The target is a MerR family helix-turn-helix regulatory protein from Streptomyces sp. WMMB 322, possibly just one domain of it. Its binding site is a largely helical surface that mixes aromatic and aliphatic side chains with several arginines. An 86-residue minibinder meets this surface mainly through its second and third helices.

Target sequence: MTPMELVEIGEAARRVGVATSALRSYQERSIVTPAARHGGRRIYGPRELQMPAFVQFMRHLGLSPEDTRAVLQDSGDRWRQTVNENRHRAE

Starting binder sequence: SSFEEKMEKEIEAAVKKIKKLAKKKDKLSDKELDELIDLLVKLLKLAFIYNQIFPDDKDEEVEELEEEILSLHVEVMKIIDKKKKQ

Predicted starting complex, target first:
């Protein structure tokens, strides 16, 4: 069985759950870096997509990329308070 | 190493628990949905930390777990969206 194949940006974006343009924006912001280049095209594996998946999920909960970086640096559950505050604010 | 193996088992356990909860989909209580979200945030953070500590790990089992994590976060986002519309 061959290990998980590296994929181009279109399939990578689908696996992260974002539009291709959003994944390009993540790369511009250094949230993702391709595993390699193949024929001049950027390719990604599941390892490279972990950070953008994390950022996308936290964004889905209402946190900015800046707040998400703080979650990575903090061992606590401060992100939960922010999410709960956003839910109550939407009333 | 023992530490690497412990982290990998912790990731695997979290994936299994999230999969069990996610199967309930629309039937999740608000409390169960909060638990599912908590578990997935912890899993995504742990997977990122694992990759930072062990960047050269090419183990097929780890790659399979990483693939499952990507699939799960998309699934949970869909569950969250469905619960918001109810």
């Amino acid at each position: 069985m061959t290990p998980m194949e590296l994929v181009e940006i279109g399939e990578a974006a689908r696996r992260v759950g974002v539009a291709t343009s959003a994944l390009r924006s993540y790369q511009e912001r250094s949230i993702v870096t391709p595993a390699a280049r193949h024929g001049g095209r950027r390719i990604y594996g599941p390892r490279e997509l972990q950070m953008p998946a994390f950022v996308q999920f936290m964004r889905h909960l209402g946190l900015s990329p800046e707040d998400t970086r703080a979650v990575l640096q903090d061992s606590g559950d401060r992100w939960r308070q922010t999410v709960n505050e956003n839910r109550h604010r939407a009333e | 190493s023992s530490f690497e193996e412990k982290m990998e088992k912790e990731i695997e356990a979290a994936v299994k628990k999230i999969k069990k909860l996610a199967k309930k989909k629309d039937k999740l209580s608000d409390k169960e949905l909060d638990e599912l979200i908590d578990l997935l945030v912890k899993l995504l953070k742990l997977a990122f930390i694992y990759n930072q500590i062990f960047p050269d790990d090419k183990d097929e089992e780890v790659e399979e777990l990483e693939e499952e994590i990507l699939s799960l976060h998309v699934e949970v986002m869909k569950i969250i969206d469905k619960k918001k519309k109810q």

Every structure and binding outcome here is a computed prediction, with no experiment behind it. Each mutant is built on and compared with the reference, the best design so far. Substitutions always refer to the binder.

Q: Binder Lys45 rests against the target's Phe54, Val71 and Leu72 and hydrogen-bonds to the backbone of Val71 and Asp74. What does K45D do?

A: Predicted binding is greatly reduced, and no reliable complex emerges. Aspartate is short and negative, so it probably cannot reach or donate to the backbone carbonyls that suit lysine.

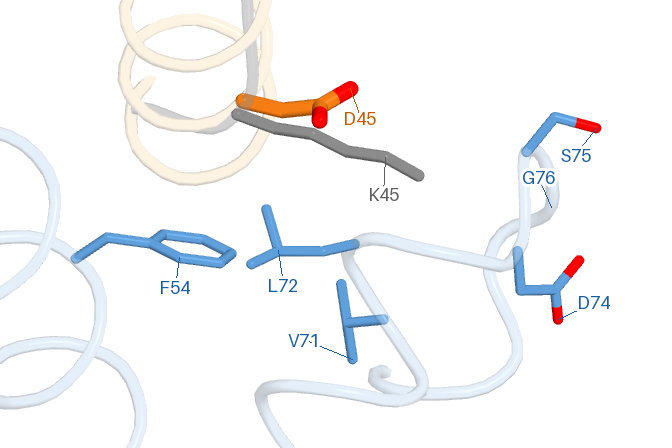
K45D (old side chain gray, new orange) is laid onto the earlier pose beside target Phe54, Val71, Leu72 and Asp74 (blue). Dashes in these pictures mark polar contacts in a single prediction; the text counts only contacts that most of the models share.

Q: Binder Glu66 touches target Pro46 and Gln50 and forms a salt bridge with Arg47, while binder Met77 meets target Gln56, Phe57 and His60. How does E66D+M77I fare?

A: The pair is predicted to be tolerated, and the reference stays. Asp66 loses the salt bridge but keeps Pro46 and a backbone hydrogen bond to Gln50. Ile77 still covers Phe57 and His60, which may be enough.

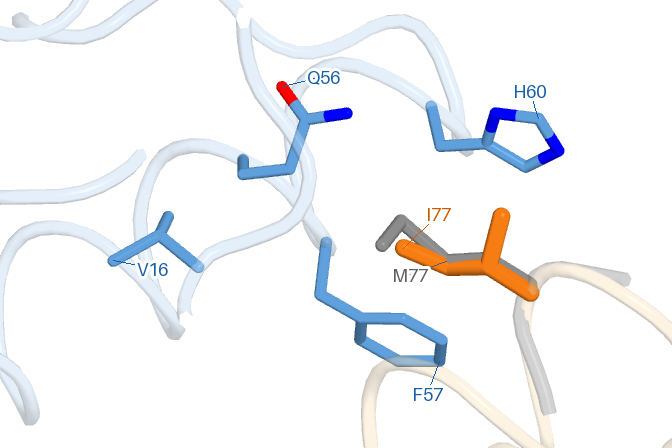
M77I is shown with target Gln56, Phe57 and His60.

Q: Binder Glu63 only grazes target Met4 and Pro46, and Glu66 has the contacts just described. What about E63Q+E66D?

A: Predicted affinity is higher, and this mutant becomes the reference. Gln63 settles against Met4, and here Asp66 retains the Arg47 salt bridge. Farther away, helix 2 adds contacts with target Trp79, Arg80 and Arg87. The binder may sit more snugly overall, but neither substitution can be credited alone.

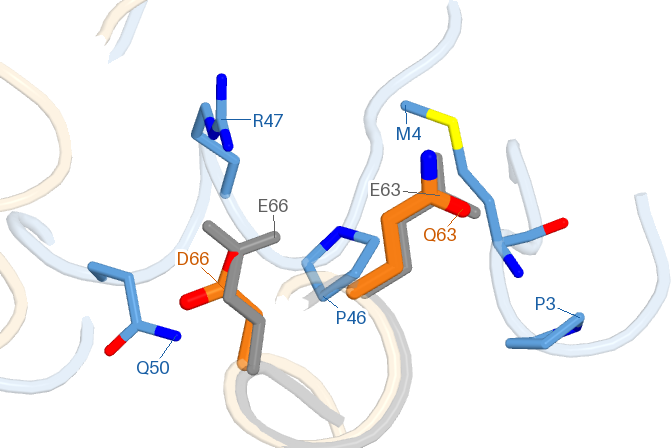
E63Q+E66D is shown with target Met4, Pro46, Arg47 and Gln50.

Q: Binder Val41 lies against target Phe57, Met58 and Trp79, and binder Ile80 against target Phe57 and His60. What follows from V41E+I80L?

A: The pair is predicted to be severely damaging, leaving no dependable pose. Burying a carboxylate among hydrophobic side chains is the likelier cause, although Leu80 may contribute.

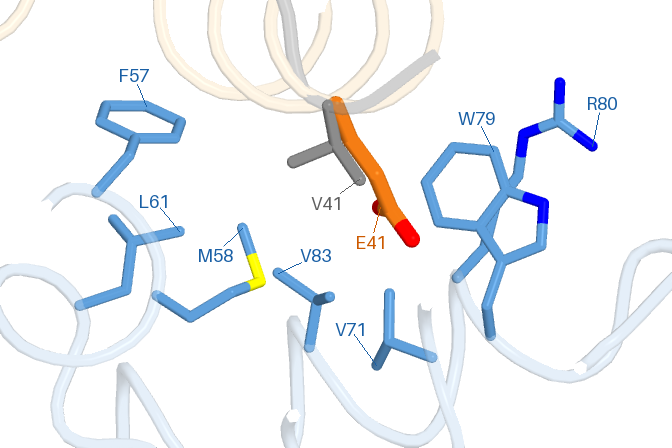
V41E is overlaid on the earlier pose among target Phe57, Met58 and Trp79.

Q: Binder Leu44 contacts the target's Phe54 and Phe57 rings. What is the effect of L44D?

A: Predicted binding is improved, giving a new reference. Asp44 touches only Phe54. Binder Phe48 gains target Gln50 and Phe54, and binder Lys45 bonds to the backbone of target Leu72, while other hydrophobic contacts disappear. These shifts do not clearly explain why a charge helps here.

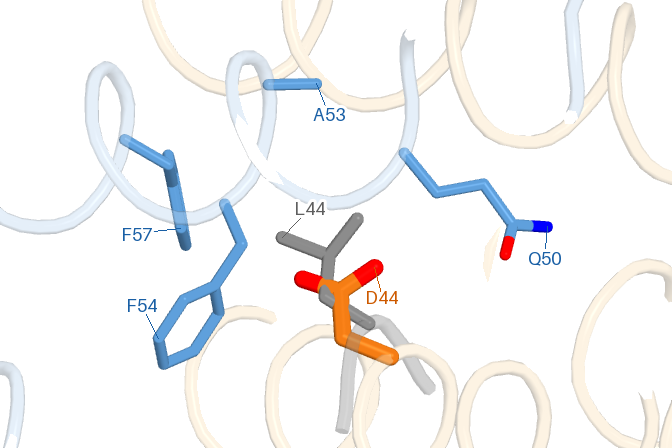
L44D is shown with target Phe54 and Phe57.

Q: Binder Asp44 touches target Phe54, and binder His73 now rests on target Ala53 and Phe57. How does D44Y+H73L compare?

A: It is predicted to be advantageous, and both substitutions are carried forward. Tyr44 spans target Gln50, Met51, Phe54 and Leu72, while Leu73 meets Gln50, Ala53, Phe54 and Phe57. Together they plausibly cover this largely nonpolar patch better, though their separate shares are unknown.

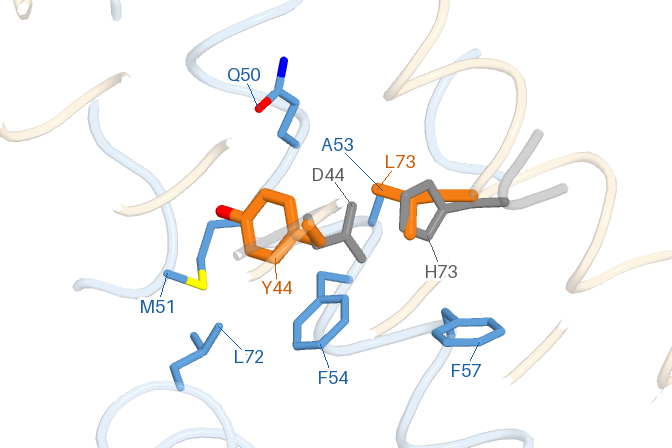
D44Y+H73L is shown with target Gln50, Met51, Ala53, Phe54, Phe57 and Leu72.

Q: Binder Val74 sits against target Val16. What happens with V74Y?

A: Predicted affinity is lower, so valine stays. Tyr74 touches target Gly17 instead, suggesting that the ring is too large for valine's spot.

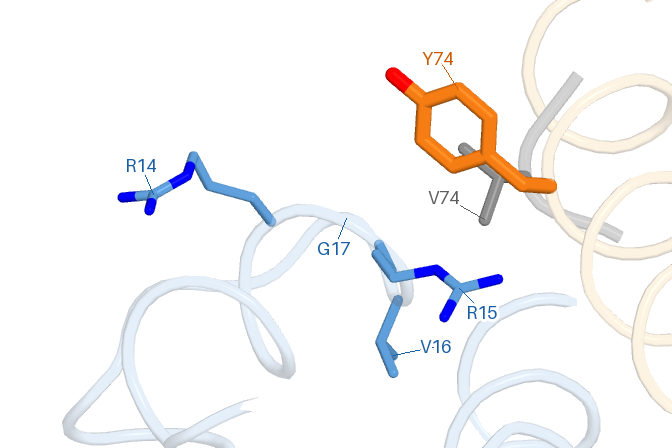
V74Y is shown with target Val16 and Gly17.

Q: Binder Tyr50 just brushes target Arg47. What does Y50F do?

A: Predicted binding is unchanged, as is the reference. Phe50 is equally peripheral, so the hydroxyl seems dispensable.

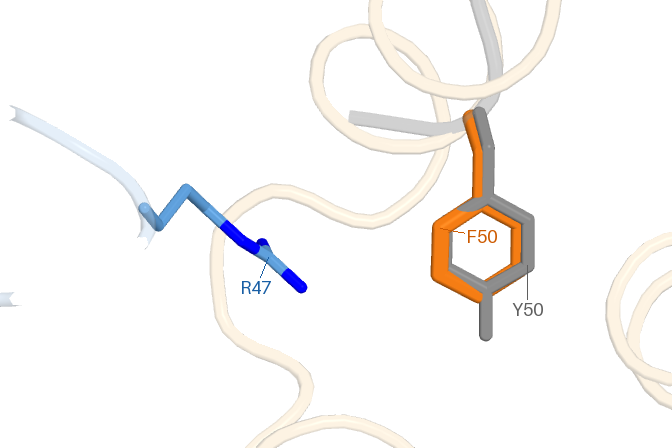
Y50F is shown with target Arg47.

Q: Binder Leu40 contacts target Phe57, and binder Ile69 contacts target Gln50. How does L40T+I69V fare?

A: The mutant is predicted to be tolerated but is not adopted. Both smaller residues keep their partners, which probably explains why little changes, even though binder Leu73 loses Phe57.

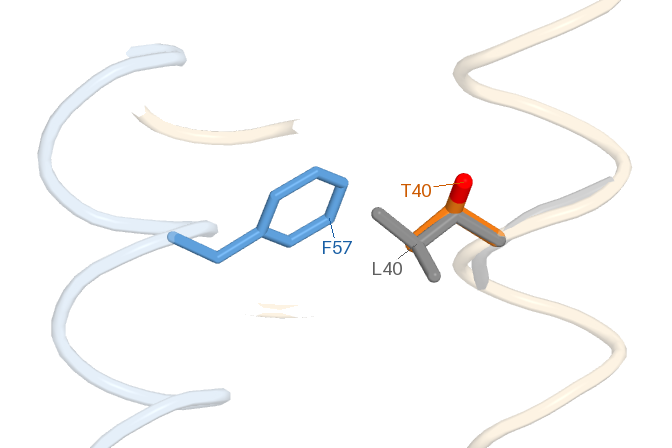
L40T is shown with target Phe57.

Q: Binder Ile37 touches target Phe57, Leu61 and Arg87, while binder Gln63 has no consistent partner in the current reference. What comes of I37G+Q63Y?

A: Predicted binding is reduced, and the pair is dropped. Tyr63 reaches target Met4, Glu5 and Pro46, but Gly37 scarcely meets Phe57. Glycine removes a hydrophobic side chain and tends to weaken helices, which may outweigh the new contacts.

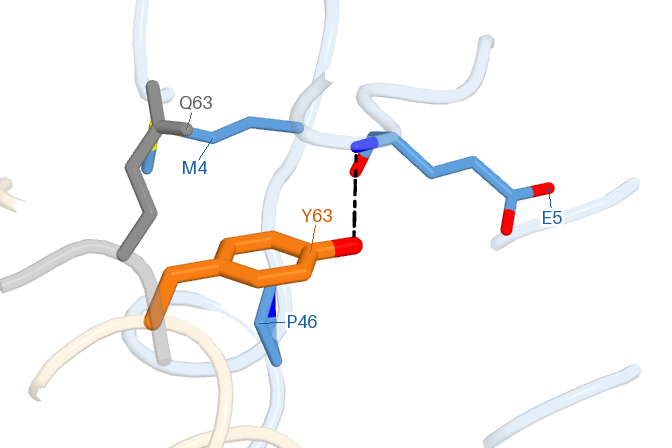
Q63Y is shown with target Met4, Glu5 and Pro46.

Q: Binder Val41 now sits among target Phe54, Phe57 and Trp79. What about V41I?

A: Predicted affinity is about the same, and valine is kept. Ile41 adds target Met58 and Val83, so the pocket apparently accepts one more carbon without rewarding it.

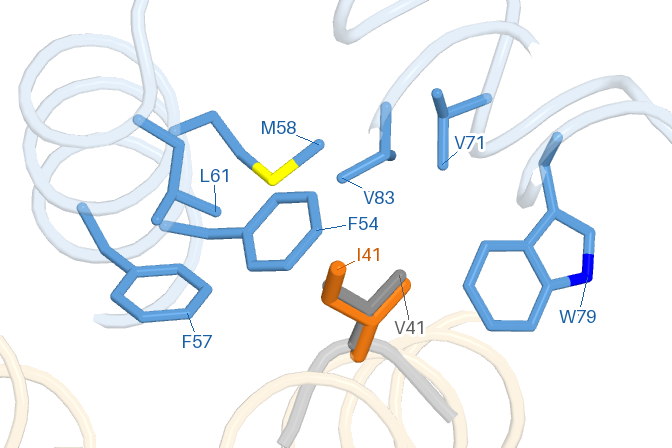
V41I is shown with target Phe54, Phe57, Met58, Trp79 and Val83.

Q: Binder Tyr50 skims target Arg47, and binder Leu70 lies on target Pro46, Leu49 and Gln50. What does Y50K+L70A do?

A: Predicted affinity is much lower, and the reference stands. Lys50 brings a positive charge near Arg47, which loses its hydrogen bond to the backbone of binder Phe54. Ala70 retains only Gln50. Repulsion, lost packing or both could be responsible.

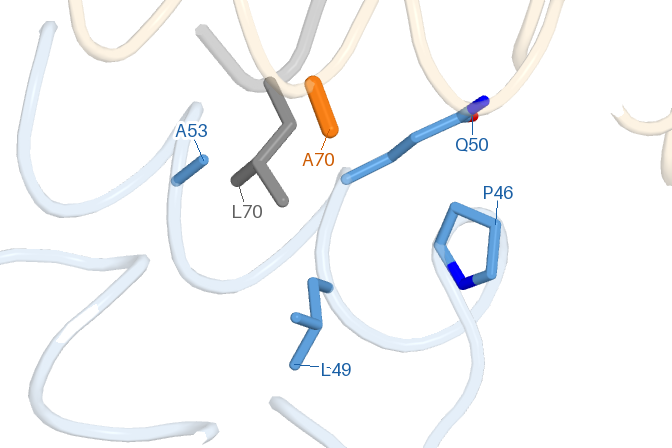
L70A is shown with target Pro46, Leu49 and Gln50.

Q: Binder Asp38 forms a salt bridge with target Arg80, and Tyr50 remains at the fringe of Arg47. How does D38N+Y50F compare?

A: Predicted binding is essentially unchanged, so neither is kept. Asn38 hydrogen-bonds to target Asn84 instead, and Phe50 stays marginal. New contacts with target Arg87 and His88 may help offset the lost salt bridge.

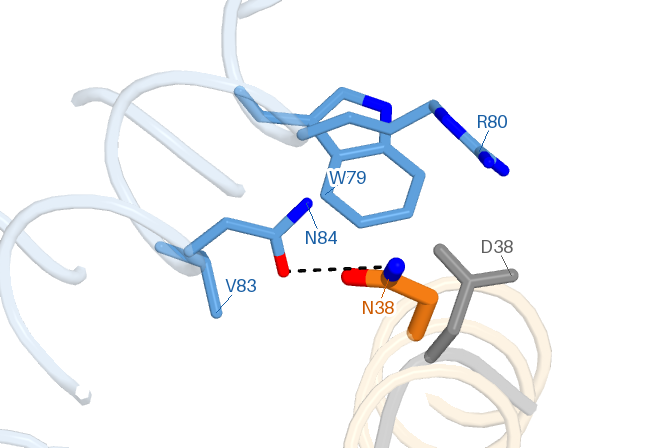
D38N is shown with target Arg80 and Asn84.

Q: Binder Asp38 pairs with target Arg80, while the binder's loop residue Asp57 hardly reaches target Arg47. What is the effect of D38E+D57K?

A: Both are predicted to be tolerated together, without displacing the reference. Glu38 preserves the salt bridge and adds target Trp79. Lys57 bonds to Arg47 through its backbone, which may be why the charge reversal matters little.

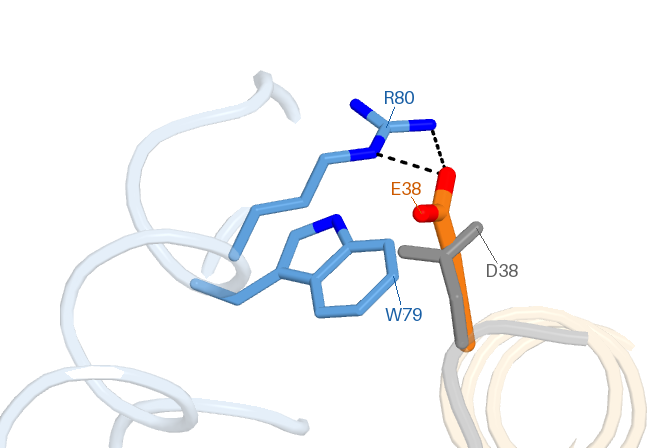
D38E is shown with target Trp79 and Arg80.

Q: Next to the Asp38 salt bridge, binder Lys42 leans on target Trp79, close to the similarly charged Arg80. What happens with D38I+K42E?

A: Predicted affinity holds steady, and the reference remains. Ile38 lies against target Trp79, Arg80 and Val83, while Glu42 takes over the salt bridge. This looks like an even exchange of roles.

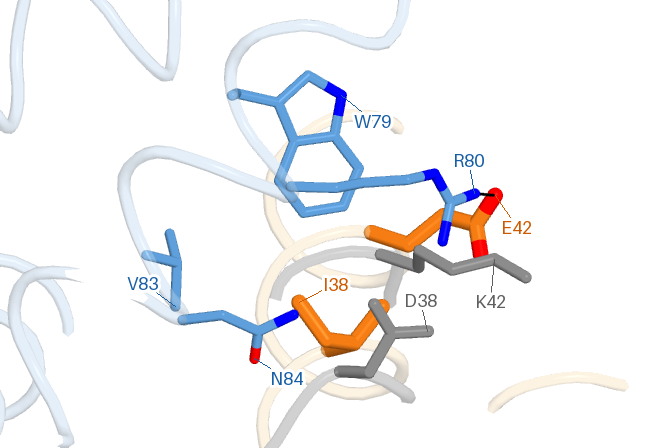
D38I+K42E is shown with target Trp79, Arg80 and Val83.

Q: Binder Gln63 lacks a steady contact, and binder Met77 touches target Gln56, Phe57 and His60. How does Q63E+M77I fare?

A: Predicted binding is unchanged, and the mutant is set aside. Ile77 keeps all three partners, and Glu63 only grazes target Met4. This casts doubt on Gln63 as the sole source of the earlier gain.

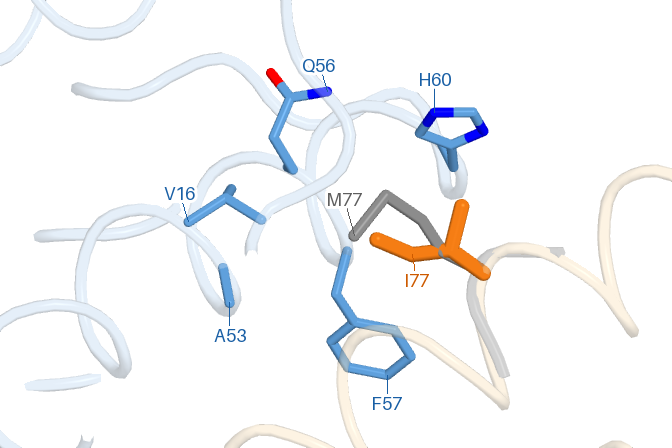
M77I is shown with target Ala53, Gln56, Phe57 and His60.

Q: Binder Val41 contacts target Phe54, Phe57 and Trp79, and the binder's own Phe54 hydrogen-bonds through its backbone to target Arg47. What about V41F+F54V?

A: The pair is predicted to be highly damaging and is discarded. Phe41 adds target Met58, Leu61 and Val83, but Val54 loses its hold. Binder Tyr44 and Phe48 also leave target Met51, and binder Asn51 loses its bond to Arg47. The larger ring may wedge the helix away, or the loop may be disturbed.

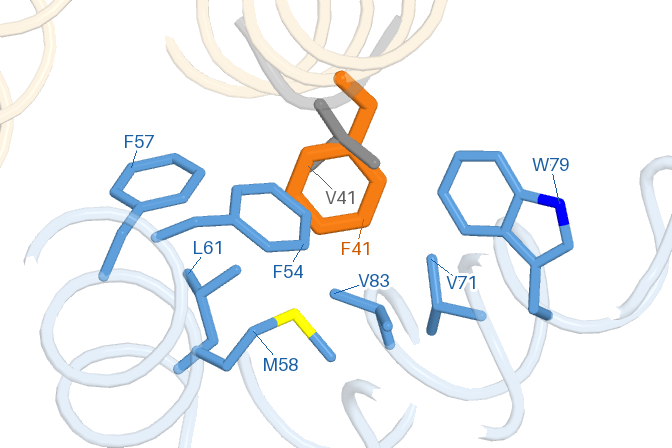
V41F is shown with target Phe54, Phe57, Met58, Leu61, Trp79 and Val83.

Q: Binder Lys45 touches target Trp79 and bonds to the backbone of Val71 and Asp74, while binder Lys84 bonds to the backbone of target His60. What does K45R+K84E do?

A: Predicted affinity is similar, so the reference is retained. Arg45 keeps both hydrogen bonds, as suits another long, positive donor. Glu84 loses its contact, apparently at little cost.

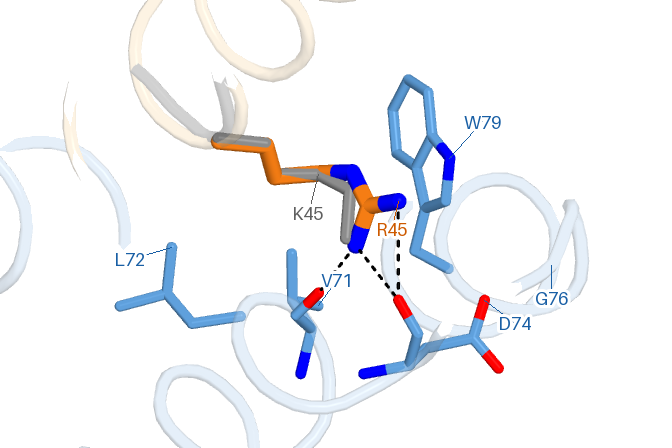
K45R is shown with target Val71, Asp74 and Trp79.

The best design overall is the one reached with D44Y+H73L. It differs from the start by L44Y+E63Q+E66D+H73L, and its predicted binding is greatly improved, with a confidently modelled interface.

Final binder sequence: SSFEEKMEKEIEAAVKKIKKLAKKKDKLSDKELDELIDLLVKLYKLAFIYNQIFPDDKDEEVQELDEEILSLLVEVMKIIDKKKKQ

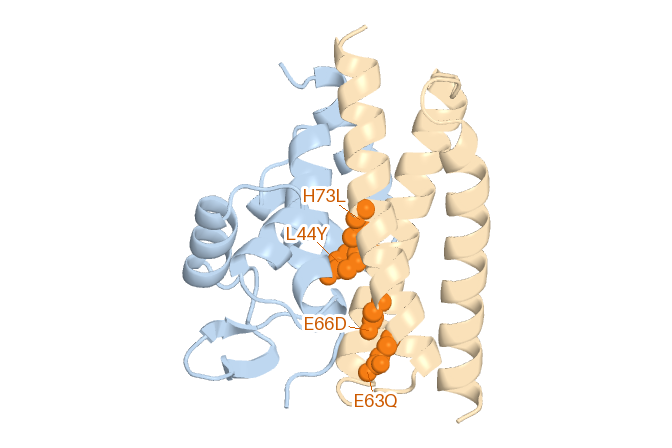
The final complex shows the target in pale blue, the binder in pale orange and the side chains that differ from the start as orange spheres.

The predictions favor a binder that covers the target's hydrophobic surface around Phe54, Phe57 and Trp79. On the binder, that means valine or isoleucine at 41, Tyr44 together with Leu73, and retention of Ile37, Phe48 and Leu70. Position 44 is not simply a matter of hydrophobicity, since aspartate also outperforms leucine there. Position 45 calls for lysine or arginine to reach the target backbone at Val71 and Asp74, and compact valine suits 74. Binder Asn51, Asp66 and the Phe54 backbone engage target Arg47 in the best design, while binder positions 38, 40, 69 and 77 allow some variation.

The clearest things to avoid are aspartate at 45 and tyrosine at 74. Glutamate or phenylalanine at 41, glycine at 37, lysine at 50, valine at 54 and alanine at 70 are also suspect, although each appears only in a double substitution with lower predicted affinity.